Designing a minibinder for a Helicobacter DUF1353 protein

A phenylalanine juts from a strand of this target, a DUF1353 domain-containing protein from Helicobacter. The starting minibinder, 89 residues long, pairs its first strand with that one and sets two helices against the ring. All structures here are computed, and every verdict on binding comes from a prediction of the interface, not a measurement.

Target: MCEYTNGKPLEKTYLEVVFLGRKNFKLIEDFNYQFKQDLAIERELIVNGIAKEYDNRYTKTYYITIPKGFNTDFGSIPQLFQSLVSPIGSPTKAYVLHDYLLSLYLQGKITKRKVCDKTFRTALKNEGVGMVRRSFMYLCVRAYSTYKDFVKKIKDKFKKDKDEA

Starting binder: DIKELKELVKEKKLKLLIDENGNIFVKGDNDKTQKKLIKIFKKLAKDKGIDPDPLFIDAKDFDKKSFNSSNYKEYSKLIKEILKKLMKE

Backbone model:
């Protein structure tokens, strides 16, 4: 039997977590992060099946499932980012999505960190974060990502040299 | 009061639900924990003049119906402030 939705809303769109202390939270249910219709989703995520289509005959949207048990710190973003927290709409769900996508990048399931950061920017728009704030948050995330990629290249080079010695 | 919350966190008894609108709700894992959380948050909310009772729902009774009132926005702000304190320590 093929799946059909007949106008039903997507299930499990609430974020449910347990607080484990410090900056550690864990999902206690699967979380379907749904994008509004007409938002551009990175093609890689569609092709590799990380972003799935939800069609209820009236709207066609993409969603990404973040699994139960995933640990998150509600953002791997430096303290500077905290001054930009919007009082309207919650960027918390976008932070959790970004953490998850970065984990997939580190596992090799996403080829570029930039894909994760662009998707984070789209998620901020989805959550109602204004253009100026989300552009600045994106730039901050891109700068941090560039730094992290540079550090990783240096560590991988030292490890390779050590192994060849 | 924050000490009591820290103990509940160590016991993995402080759960959060964040709805489609970004409202944050606090729940315990059982009725005893829920009563403790209500007492703690009532004390903290009294300093702000906020009735905390709408903050606490059973997750199974949360059926997408939004408790969308101005009180929930104030409660969400209080919860965020408390979480910030807990996260720093």
């Amino acid at each position: 039997m093929c799946e059909y939705t007949n106008g039903k809303p997507l299930e499990k769109t609430y974020l449910e977590v347990v607080f484990l202390g410090r900056k550690n939270f864990k999902l206690i249910e699967d979380f379907n992060y749904q994008f509004k219709q007409d938002l551009a989703i990175e093609r890689e995520l569609i092709v590799n099946g990380i972003a799935k289509e939800y069609d209820n005959r009236y709207t066609k949207t993409y969603y990404i499932t973040i699994p139960k048990g995933f640990n998150t710190d509600f953002g791997s973003i430096p303290q500077l980012f905290q001054s930009l927290v919007s009082p309207i709409g919650s960027p918390t769900k976008a932070y959790v999505l970004h953490d998850y996508l970065l984990s997939l990048y580190l596992q090799g399931k996403i080829t570029k960190r930039k894909v994760c950061d662009k998707t984070f920017r789209t998620a901020l728009k989805n959550e109602g974060v204004g253009m100026v704030r989300r552009s600045f948050m994106y730039l901050c995330v891109r700068a941090y990502s560039t730094y992290k990629d540079f550090v990783k290249k240096i560590k991988d080079k030292f490890k390779k040299d050590k192994d060849e010695a | 009061d924050i000490k009591e919350l820290k103990e509940l966190v160590k016991e993995k008894k402080l759960k959060l639900l964040i709805d489609e609108n970004g409202n944050i709700f606090v729940k315990g894992d059982n009725d005893k924990t829920q009563k403790k959380l209500i007492k703690i948050f009532k004390k903290l909310a009294k300093d702000k003049g906020i009735d905390p009772d709408p903050l606490f729902i059973d997750a199974k009774d949360f059926d997408k119906k939004s408790f969308n009132s101005s009180n929930y926005k104030e409660y969400s702000k209080l919860i965020k402030e408390i979480l910030k304190k807990l996260m720093k320590e």

What does K12H/L14E/L17Q do to the starting binder? It is predicted to bind far more weakly, with no reliable pose. Binder Leu14 had paired its backbone with target Phe19, while Leu17 lay against target Tyr14 and Glu16. Polar replacements may suit this strand poorly.

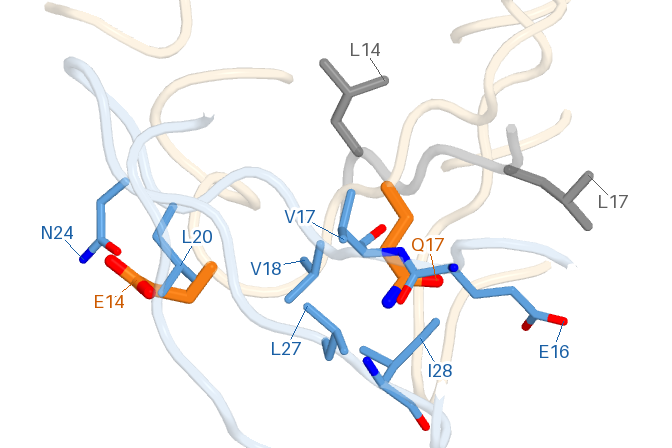
L17Q and L14E laid onto the earlier pose near target Glu16, Val17 and Val18, with old side chains gray, new ones orange and target residues blue. Only one of the repeated predictions is pictured each time, with dashes for its possible hydrogen bonds; the discussion ignores those that don't recur across predictions.

How about K12E/L14I/L16A? The modelled interaction gets weaker. Binder Glu12 gains a salt bridge to target Lys26, and the strands stay paired. But Ala16 touches only target Phe19, where leucine packed against Val17 and Phe25, so a methyl group probably underfills this hydrophobic spot.

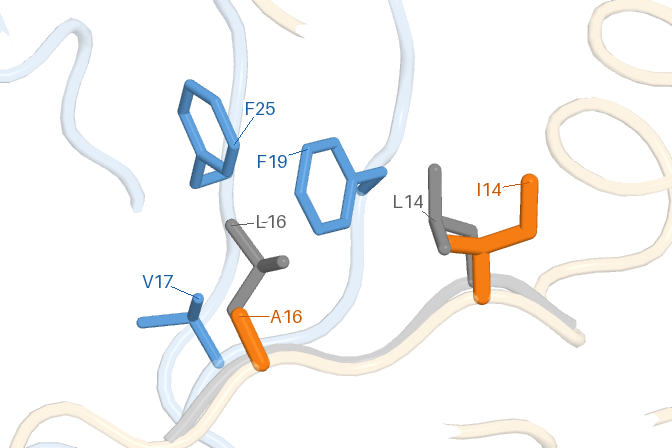
L16A and L14I beside target Val17, Phe19 and Phe25.

What happens with D19K/F62L/L86R? Predicted binding weakens sharply. Binder Lys19 loses aspartate's hydrogen bond to the backbone of target Lys93, and positions 19 and 62 both give up their packing on target Tyr14. Arg86 still reaches target Phe19, though it brings a charge to a greasy patch.

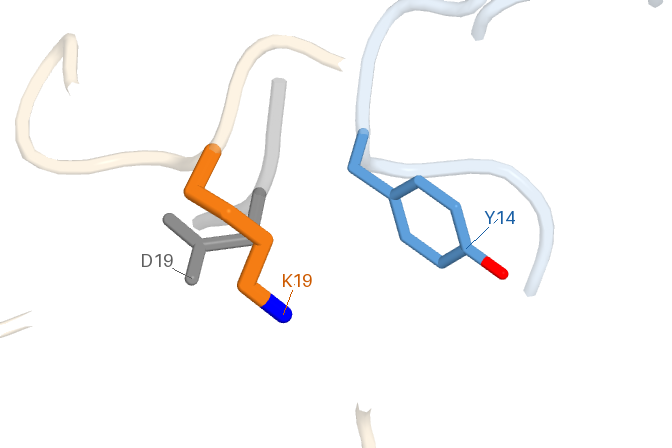
D19K beside target Tyr14.

Does V9A/K64P/L83F/M87Q make a difference? Predicted binding is about the same, and the start remains the running best. Binder Phe83 now meets target Phe19 and Phe25, rings that Gln87 no longer touches as methionine did, so gain and loss may cancel. Ala9 still contacts target Phe19.

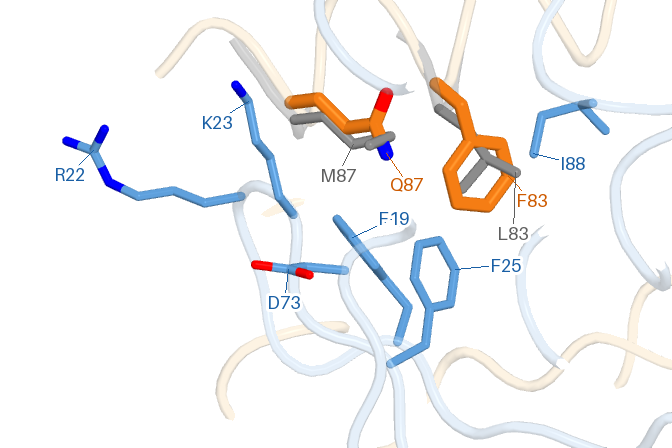
M87Q and L83F near target Phe19, Arg22 and Phe25.

And L16Q/L17Y/K64L? The modelled interaction is much weaker, and no dependable pose emerges. Binder position 64 had no steady contact, so suspicion falls on the strand, where a polar amide replaces the leucine that lay on target Val17 and Phe25.

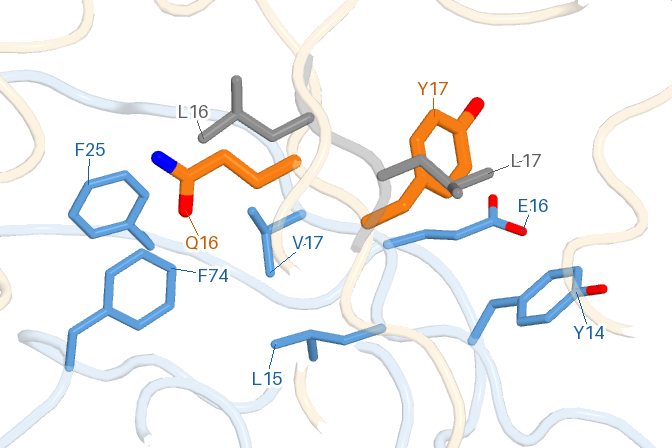
L16Q and L17Y laid onto the earlier pose near target Tyr14, Val17 and Phe25.

What comes of V9I/K15F/L16I? This design is predicted to bind more tightly and becomes the running best. Binder Ile9 reaches target Leu20 as well as Phe19, and Ile16 lies on target Phe19 and Phe25. Phe15 offers a ring to target Val18 and Ile28, which lysine touched before. Better hydrophobic packing is a likely cause, though no one mutation can take the credit.

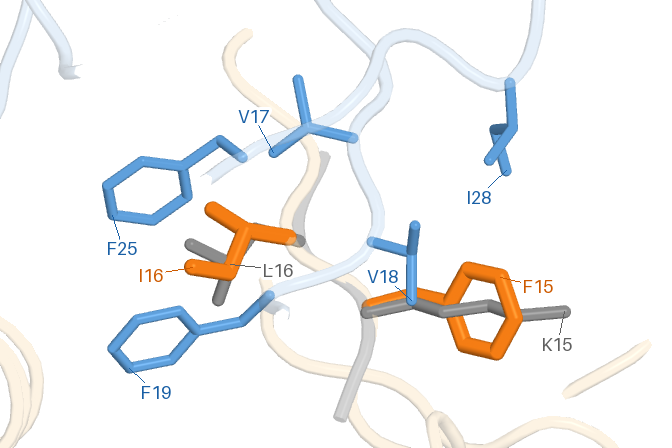
L16I and K15F with target Val18, Phe19, Phe25 and Ile28.

Building on that, how does L14A/F15M/I16V fare? It is predicted to bind much more weakly and has no trustworthy pose. Three consecutive binder side chains shrink, which presumably strips cover from target Val18, Phe19, Phe25 and Ile28.

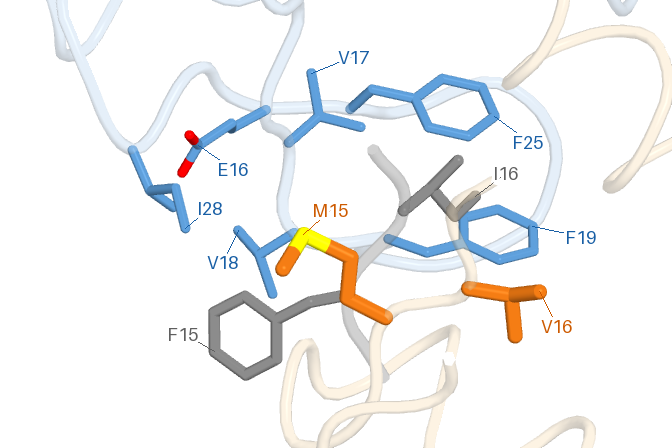
I16V and F15M laid onto the earlier pose near target Val18, Phe19 and Phe25.

What about G22N/K27Y/K80Q/K88N? The modelled interaction gets stronger, and these mutations join the running best. Where glycine only grazed the target, binder Asn22 rests on target Ser90 and hydrogen bonds to Lys93 and Glu127. An amide both donates and accepts, which suits such opposite charges. Binder Tyr27 also bonds to target Glu16, so the gain may be shared.

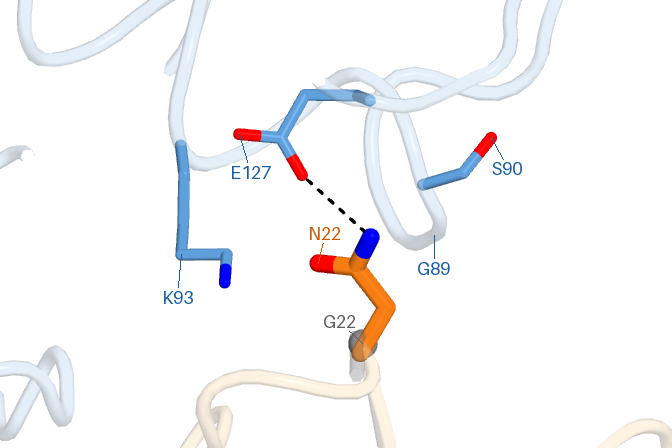
G22N among target Gly89, Ser90, Lys93 and Glu127.

Does K12G/D51P/K84Q shift anything? Predicted binding holds about level, so the mutations are not kept. Binder Gln84 gains hydrogen bonds to target Gln82 and Ser86, while Gly12 nearly loses touch with target Leu20. These may offset each other, or both may matter little.

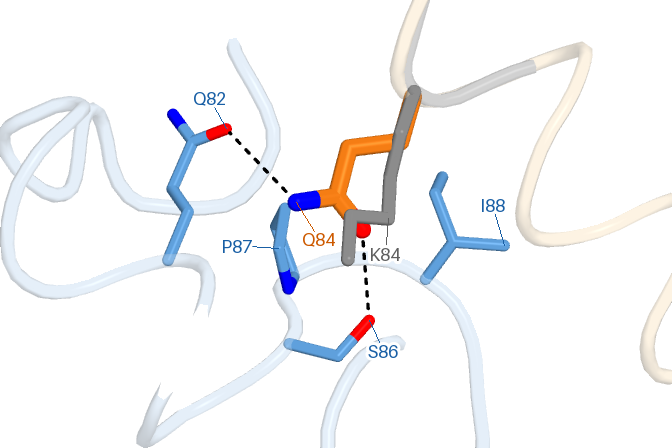
K84Q near target Gln82 and Ser86.

Where does I16A/L17Y/L83Y lead? The modelled interaction weakens greatly and the pose moves. Binder Ala16 no longer packs on target Val17 or Phe25, Tyr17 loses target Glu16, and Tyr83 trades target Phe19 and Ile88 for Phe25 and Phe74. Phenylalanine at 83 was tolerated earlier, so ring size alone is an unlikely explanation.

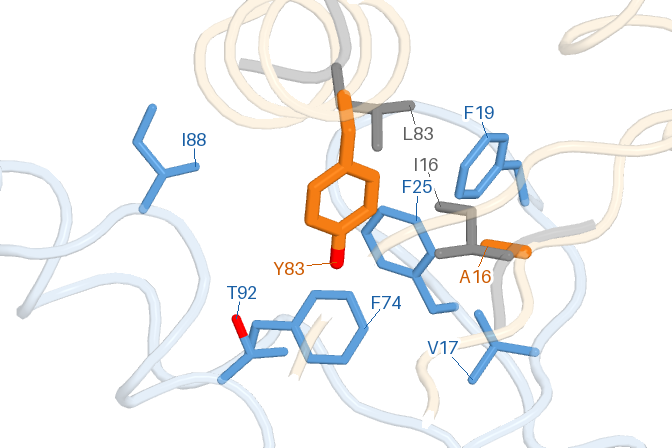
I16A and L83Y near target Val17, Phe19, Phe25 and Phe74.

What is the effect of D63K/L83K/L86Y? The design is predicted to bind far more weakly, again in a shifted pose. Both binder leucines had rested on target Phe19, and neither replacement does. Binder Leu14 and Ile16 lose that ring too, suggesting that the last helix helps seat the strand.

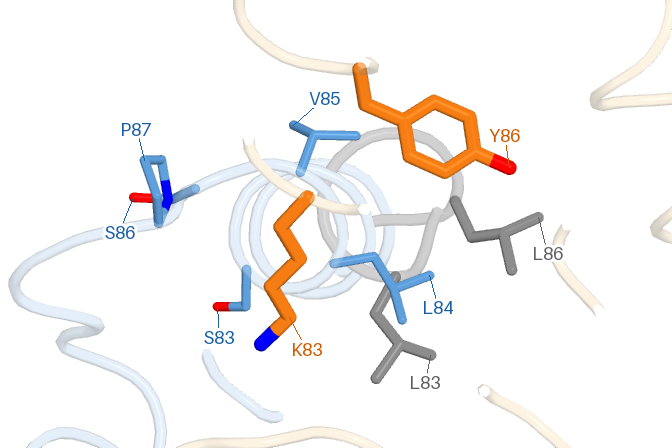
L83K and L86Y near target Leu84 and Pro87, with the old binder laid onto the new pose.

How does L14F/L17A/N22M/D63S turn out? Predicted binding falls steeply. Binder Phe14 keeps its contacts with target Phe19, but Ala17 no longer packs on target Tyr14 or Glu16. Met22 lies on target Gly89 and Ser90 without asparagine's hydrogen bonds. Either loss could contribute.

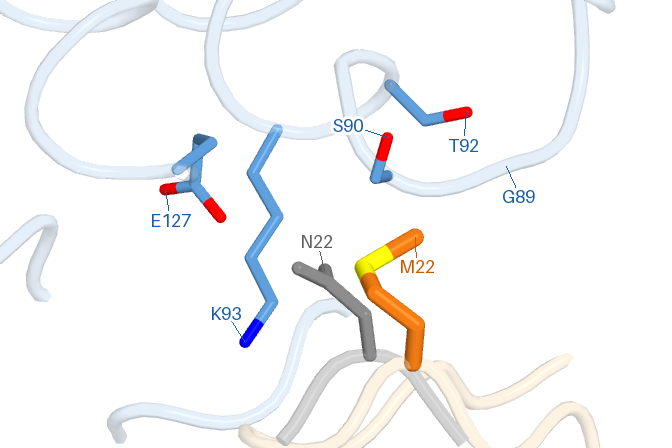
N22M near target Ser90, Lys93 and Glu127.

What follows from D19A/N22L/I24V/L83A? A much weaker modelled interaction, with no convincing pose. The binder loses the polar side chains that bonded to target Lys93, along with the leucine between target Phe19 and Ile88, so two parts of the interface probably suffer together.

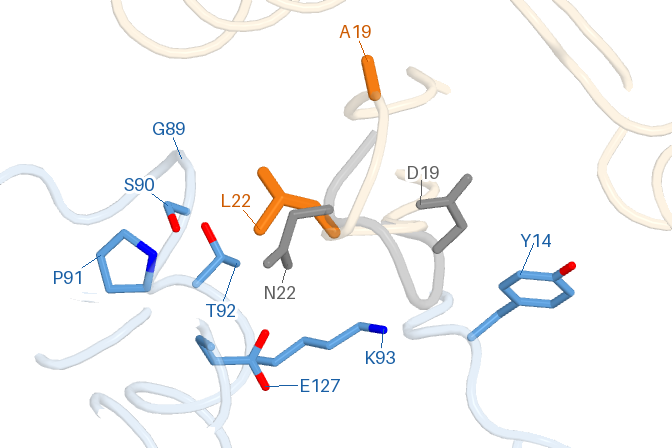
N22L and D19A near target Tyr14, Lys93 and Glu127.

And if the mutations are I9V/L14E/I16V/E20D? The design is predicted to bind far more weakly, and its placement is uncertain. Binder Glu14 would put a charge beside target Phe19, Val16 offers that ring less surface, and the shorter Asp20 may miss target Tyr14.

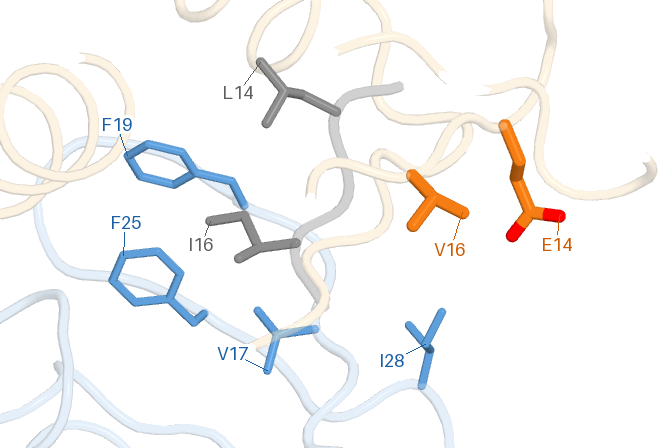
I16V and L14E laid onto the earlier pose near target Val17, Phe19 and Phe25.

What does I9V/F15L/I24V bring? The modelled interaction hardly changes, and the running best stands. Binder Leu15 covers target Val18 and Ile28 as phenylalanine did, so an aromatic ring seems optional. Val9 lets go of target Leu20, Val24 picks up target Ile88, and Glu20 loses its bond to the backbone of target Lys93, all with little net effect.

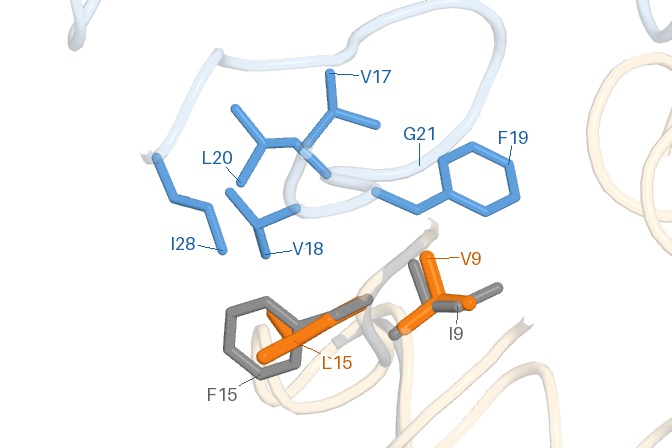
F15L and I9V with target Val18, Phe19, Leu20 and Ile28.

How does N22L/L86F/E89D compare? It is predicted to bind much more weakly. Binder Leu22 touches target Ser90 and Lys93, but its side chain cannot hydrogen bond to Lys93 or Glu127. Phe86 stays on target Phe19 while binder Ile16 loses it, so the bulkier ring may also disturb the packing.

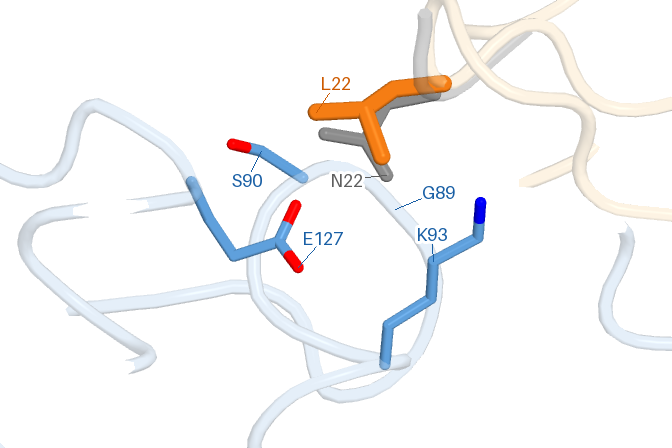
N22L beside target Ser90, Lys93 and Glu127.

What happens with I18K/D19N/E20L? The modelled interaction becomes far weaker, leaving no reliable pose. Binder Ile18 had packed on target Leu15, Thr92 and Lys93, with Asp19 and Glu20 bonding to the Lys93 backbone. Burying a lysine while removing both acids plausibly unsettles this end of the strand.

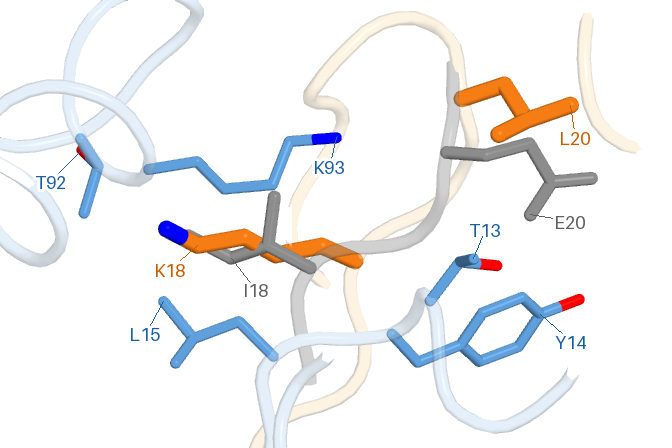
I18K and E20L laid onto the earlier pose near target Tyr14, Leu15 and Lys93.

The best design overall combines V9I/K15F/L16I with G22N/K27Y/K80Q/K88N. It is predicted to bind far more tightly than the start, with a confidently modelled interface.

Final binder: DIKELKELIKEKKLFILIDENNNIFVYGDNDKTQKKLIKIFKKLAKDKGIDPDPLFIDAKDFDKKSFNSSNYKEYSKLIQEILKKLMNE

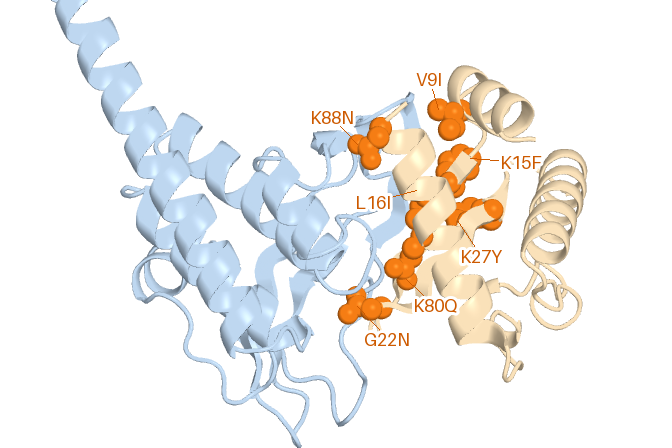
The final complex, with the target pale blue, the binder pale orange and side chains that differ from the start as orange spheres.

Because mutations came in groups, the lessons for single positions are inferences. The predictions favor a binder strand whose positions 14, 16 and 18 pair with the backbone of target Phe19, Val17 and Leu15. Its side chains should be hydrophobic: leucine at 14 and 17, isoleucine at 16 and 18, and phenylalanine or leucine at 15. Binder Leu83 and Leu86 complete the cover around target Phe19, while positions 9 and 12 appear more forgiving.

Near target Tyr14, Lys93 and Glu127, the predictions favor polar partners, namely binder Asp19, Glu20 and Asn22, with Tyr27 facing target Glu16. They argue against small or polar side chains at binder positions 14, 16 and 17, charges at 18, 83 or 86, aromatic rings at 17 or 86, and a greasy replacement for Asn22.